Side-chain swaps in a minibinder against an Anaerococcus DUF1492 protein

The starting design was an 82-residue minibinder that laid two helices against a largely helical surface of its target, a DUF1492 domain-containing protein from Anaerococcus. All structures and effects described here came from computational prediction rather than measurement.

Target sequence: MNVDEKRKKDWDRFKINTIKRRLVYYRRDLNIIDSLADKILENKERMELIKSGWSSEEAVQGGGKSQDDKLNSLLDEIRDCERNLKLIELESRALTTAIDSLPDPDMVKIIFDKWVFDRKSIEILANELHISAPTCWRWSNKALIEIYDKLYILTPNEVDRR

Starting binder: MSKKNKLNEEVKNYLKIRRLLFRLEESIIRIAYEYGISPNPADYVIEEFHKIIDKFGDDLDEEELKKIFDPFLEELMEYKKE

This is the structural model for those sequences.
Amino acid sequence: MNVDEKRKKDWDRFKINTIKRRLVYYRRDLNIIDSLADKILENKERMELIKSGWSSEEAVQGGGKSQDDKLNSLLDEIRDCERNLKLIELESRALTTAIDSLPDPDMVKIIFDKWVFDRKSIEILANELHISAPTCWRWSNKALIEIYDKLYILTPNEVDRR
Amino acid sequence: MSKKNKLNEEVKNYLKIRRLLFRLEESIIRIAYEYGISPNPADYVIEEFHKIIDKFGDDLDEEELKKIFDPFLEELMEYKKE
């Protein structure tokens, strides 16, 4: 293997590892999104119980001022959750845009099913896509490299400014 | 005593640390490319940096992360000869 082939192989491996790491963080983001959505729903249900007078914690107090304080606290938590959800969406947008810009929907499927959700093996995906397992691995690696190139080389002028 | 939502505070801290982590990672990548450093040592340095950040968890702030970054930059420059 000559120097240029070794250099390309080394960079390809680096790109693959970089994107795999980013997809692990994105998976964590999806889990956080679920937790925030559950908290919003929980607080909305608590607010309905308070307004109806059926919550035992709040029904005993009987005071409108105390009820307003509890409702405002639950609303503040909802607003915090919504702000965090927006931040996650904004900060993951470059990655999700890079994934969605892949030219082959089979590559997008591999990225989501194998690397984002971790719910299918390469062998299962190969069977679903009607390709060999080695071919599926090559498509996975190609997709990861393409995501890297779109995520980190979206402004080629920065790379050329050396 | 704060009645703040523990989940929201944990998420805010995670996002802050993750954001700094991605900026530091991008800086290491740019330096490796600019100085012609092999990507293998750069990937190793980035991986070790992530392990340190995971160890310090929620107690790490932005200034501490920058202090951790500088030694990894120096280590990356040692790989320049490879």

The binder's first helix ran from N8, beside target C81 and N84, through Y14, R18 and F22, around target Y25, to E25, opposite target R21 and R22. Its second helix brought D43, I46 and H50 against a strip formed by target F14, R21 and Y25. Each mutant was made from, and compared with, the best design so far, called the reference.

The first mutant, E25P, replaced a glutamate that formed salt bridges with target R21 and R22 and a hydrogen bond with target Y152. The prediction was reduced binding. Proline rested against target T18 and Y152, but it offered no charge to the arginines and may also have strained the helix.

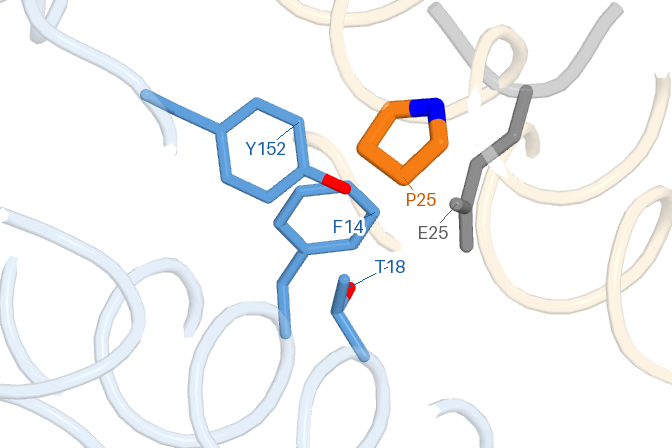
E25P near target F14, T18 and Y152, with the old binder overlaid on the new pose, the old side chain gray, the new one orange and target residues blue. Dashes in these pictures mark polar contacts in a single prediction; the text goes by what most predictions agree on, which may be fewer bonds.

N5D changed a loop residue that lay against target E77. Relative to the reference, it was predicted to be about neutral for binding and was not kept. The aspartate only grazed target K39, suggesting that the original contact mattered little.

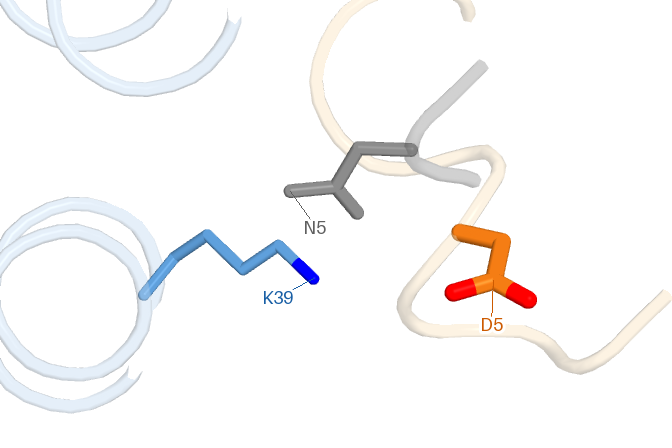
N5D near target K39, with the old binder overlaid on the new pose.

F22W enlarged a first-helix ring that sat against target R22 and Y25. The swap was predicted to leave a poorer binder. Tryptophan kept both partners, so the contacts did not explain the decline.

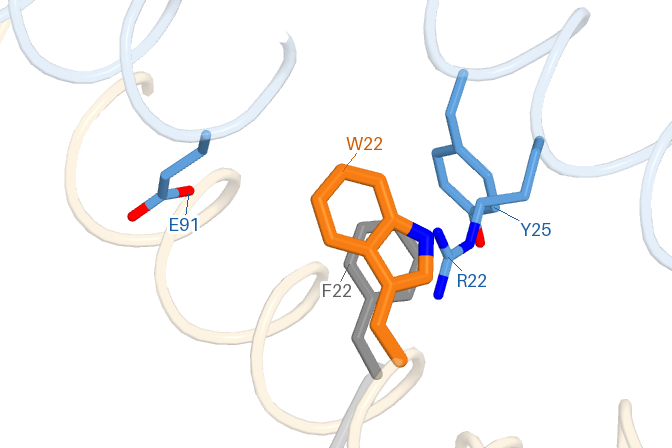
F22W with target R22, Y25 and E91.

N8Q lengthened an amide that touched target D80 and C81 and hydrogen-bonded to target N84 and the backbone of E77 and C81. For this mutant, modelled binding deteriorated. Glutamine retained the packing and the bond to N84 but lost those to the backbone, perhaps because its extra methylene displaced the amide.

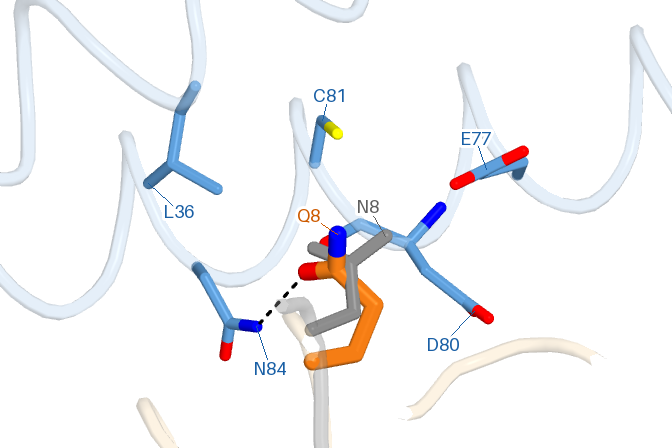
N8Q with target L36, E77, D80, C81 and N84.

E25K reversed the charge facing target R21 and R22. The prediction was greatly reduced binding. Lysine merely brushed target T18, and binder R18 now lay close to the like-charged target R22. Losing the salt bridges while adding positive charge to a positive patch was the likely cause.

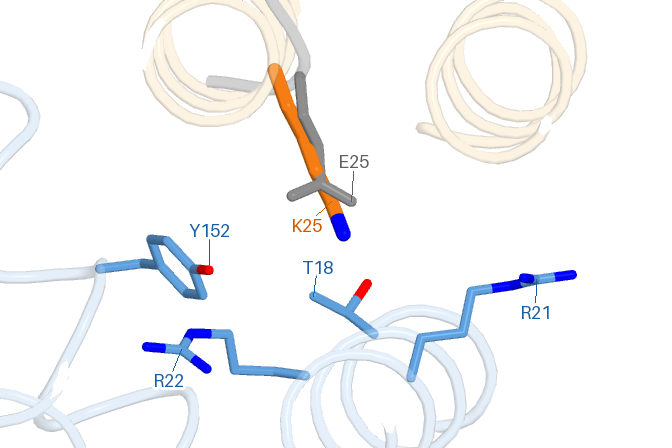
E25K with target T18, R21, R22 and Y152.

E25A trimmed the same arginine-paired glutamate to a methyl group. Relative to the reference, this was expected to be detrimental to binding. Alanine made no lasting target contact, suggesting that removing the glutamate was costly even without added repulsion.

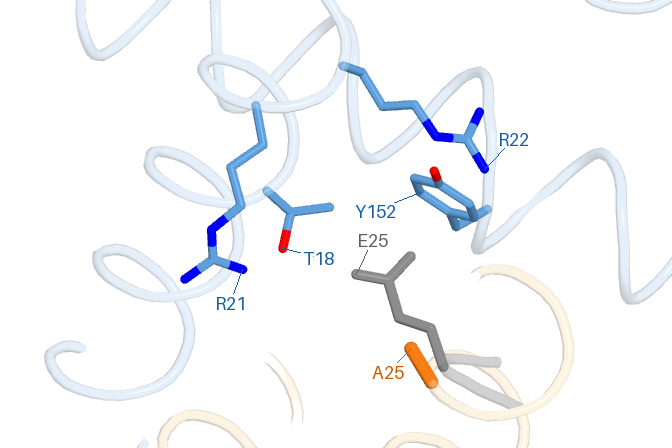
E25A with target T18, R21, R22 and Y152.

R18L replaced a first-helix arginine that leaned on target Y25 and formed salt bridges with target D29 and E91. It was predicted to leave the binder essentially unchanged and was not adopted. Leucine kept only the contact with Y25, and the contacts did not show why losing the bridges cost so little.

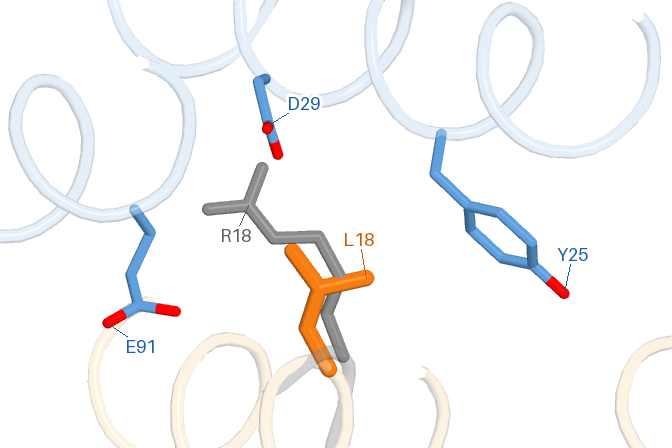
R18L with target Y25, D29 and E91.

E26A removed a first-helix charge that had no stable contact with the target. For this mutant, predicted binding improved, and it became the reference. Alanine also stayed clear of the target, while binder D58 gained a salt bridge with target R28 and binder H50 lost its hydrogen bond to target Y25. The benefit was presumably indirect, perhaps reflecting alanine's preference for helices or a small shift in pose.

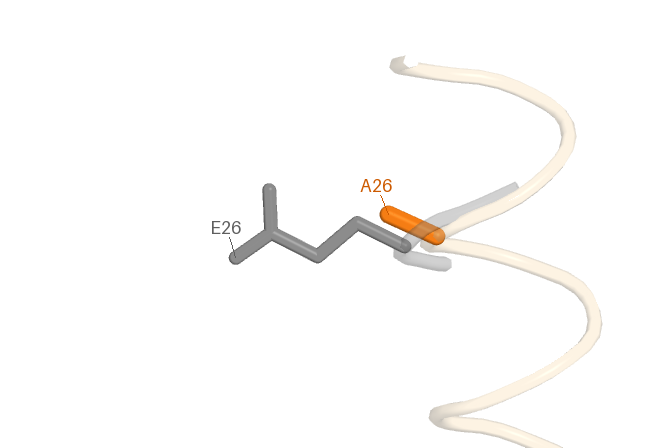
E26A, with no target residue near enough to be drawn.

S2R, made with E26A in place, changed a loop serine that had no regular target partner. The prediction was reduced binding. Arginine found no partner either, and the bridge from binder D58 to target R28 disappeared, but no local contact explained the result.

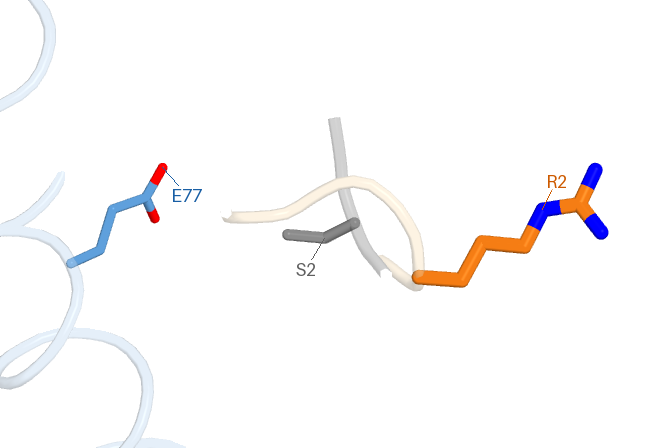
S2R with target E77.

R18L was then made in the new reference, where the arginine still met target Y25, D29 and E91. This time it was predicted to be strongly detrimental to binding. Leucine again touched Y25 and gave up both salt bridges. Since the same local loss had been tolerated earlier, the value of those bridges apparently depended on the rest of the binder.

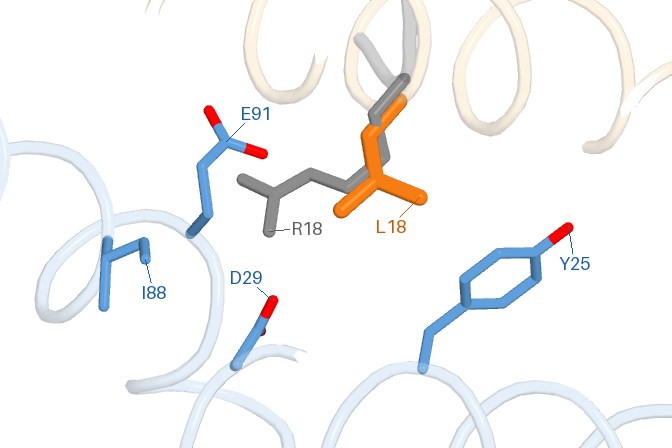
R18L with target Y25, D29, I88 and E91.

E25L put a hydrophobic side chain in place of the glutamate bridging target R21 and R22. Against the reference, it was predicted to leave a far poorer binder. Leucine settled against target T18, and binder D43 also lost its bridge to target R21. As with proline, nonpolar contact seemed a poor substitute for negative charge.

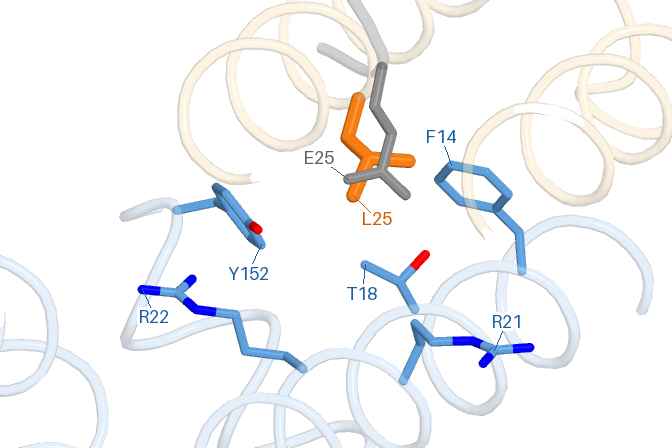
E25L with target F14, T18, R21, R22 and Y152.

I46M altered a second-helix residue nestled against target F14 and R21. For this mutant, computed binding deteriorated. Methionine lost F14 and scarcely reached R21, suggesting that branched isoleucine filled the space better than a flexible, unbranched chain.

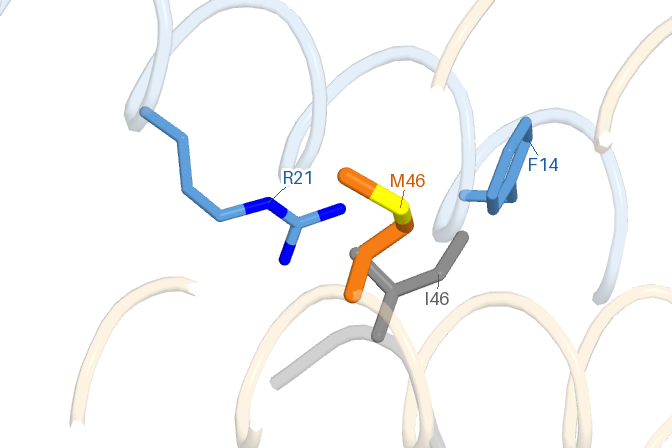
I46M with target F14 and R21.

V11I added a carbon to a first-helix valine seated among target I32, L36 and N84. The prediction was weaker binding. Isoleucine kept those neighbours, but binder Y14 lost its hydrogen bond to target D29. The added bulk may have nudged the helix at an already snug site.

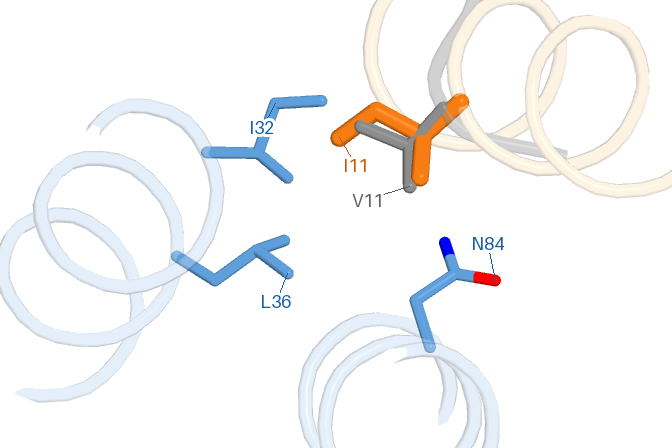
V11I with target I32, L36 and N84.

F22N exchanged the ring lying on target R22 and Y25 for a small amide. Relative to the reference, it was expected to be highly detrimental to binding. Asparagine hydrogen-bonded to target E91 but lost the ring's packing, and the bridges from binder R18 to target E91 and binder E25 to target R21 broke. The ring probably both covered the target surface and supported nearby charge pairs.

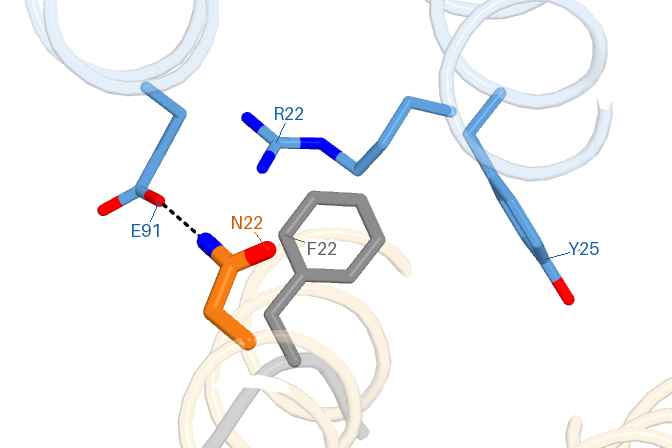
F22N with target R22, Y25 and E91.

N8M replaced the asparagine that, in this reference, touched target D80 and C81 and hydrogen-bonded to target N84. It was predicted to leave a much poorer binder. Methionine kept the packing and reached target L36, but made no hydrogen bonds. Together with N8Q, this suggested that the site suited a side chain both short and polar.

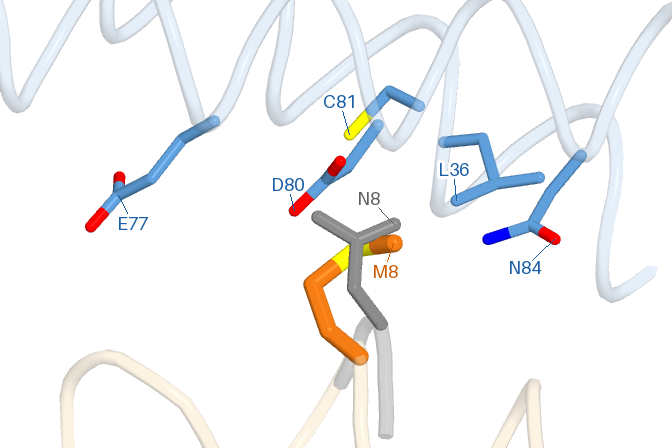
N8M with target L36, E77, D80, C81 and N84.

H50Y changed a second-helix histidine that now rested only on target R21. For this mutant, predicted binding improved, and it became the reference, carrying E26A/H50Y. Tyrosine lay against both target R21 and Y25, while binder R18 and R19 made additional contact with target E91. The larger ring's packing may have helped outweigh the loss of the bridges from binder E25 to target R21 and binder D58 to target R28.

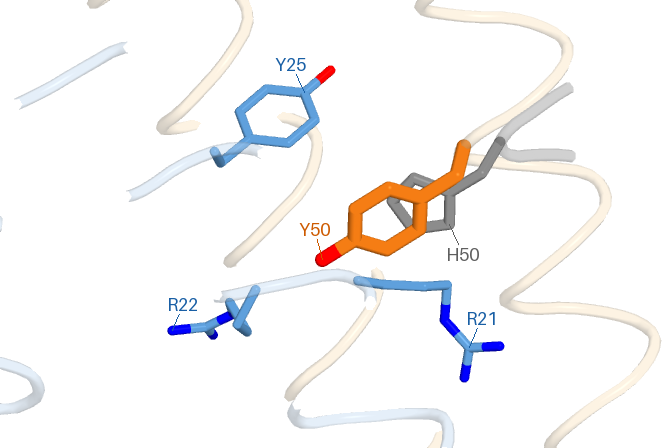
H50Y with target R21, R22 and Y25.

F22N was repeated in this reference, where phenylalanine still covered target R22 and Y25. The prediction was again sharply reduced binding. Asparagine traded that packing for a hydrogen bond to target E91, and binder R18 sat near the like-charged target R22, as it had with the earlier F22N. The binder's new tyrosine evidently could not make up for the missing ring.

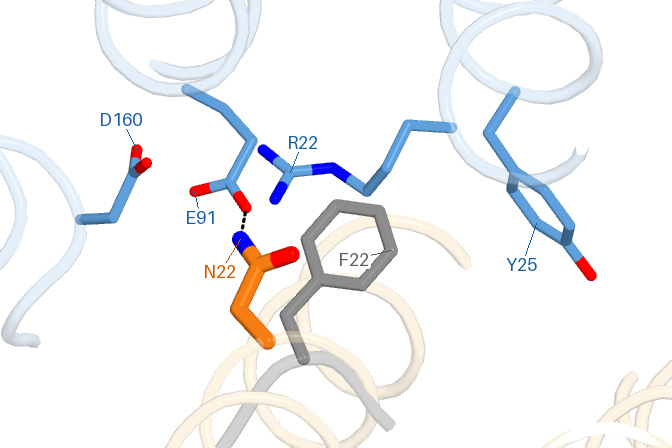
F22N with target R22, Y25, E91 and D160.

The best design overall was E26A/H50Y, which was predicted to bind far better than the starting design and had a confidently modelled interface.

Final binder: MSKKNKLNEEVKNYLKIRRLLFRLEASIIRIAYEYGISPNPADYVIEEFYKIIDKFGDDLDEEELKKIFDPFLEELMEYKKE

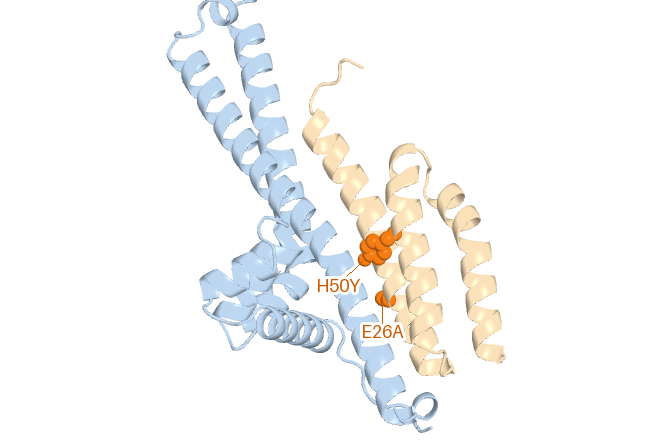
The whole final complex, with the target pale blue, the binder pale orange and the E26A/H50Y side chains as orange spheres.

The predictions favored a binder that surrounded target Y25 with Y14, L21, F22 and Y50 and matched the charges on either side. On one side, the acidic binder residues E25, D43 and E47 faced target R21 and R22, although only E25 was tested. On the other, binder R18 paired with target D29 and E91, and mattered greatly once E26A was present. Elsewhere in the binder, they favored a short amide at position 8, valine at 11, isoleucine at 46 and alanine over glutamate at the noncontacting position 26. They argued against removing or reversing the charge at 25, replacing phenylalanine at 22 with either a small amide or a bulkier ring, and using longer side chains at 8, 11 or 46.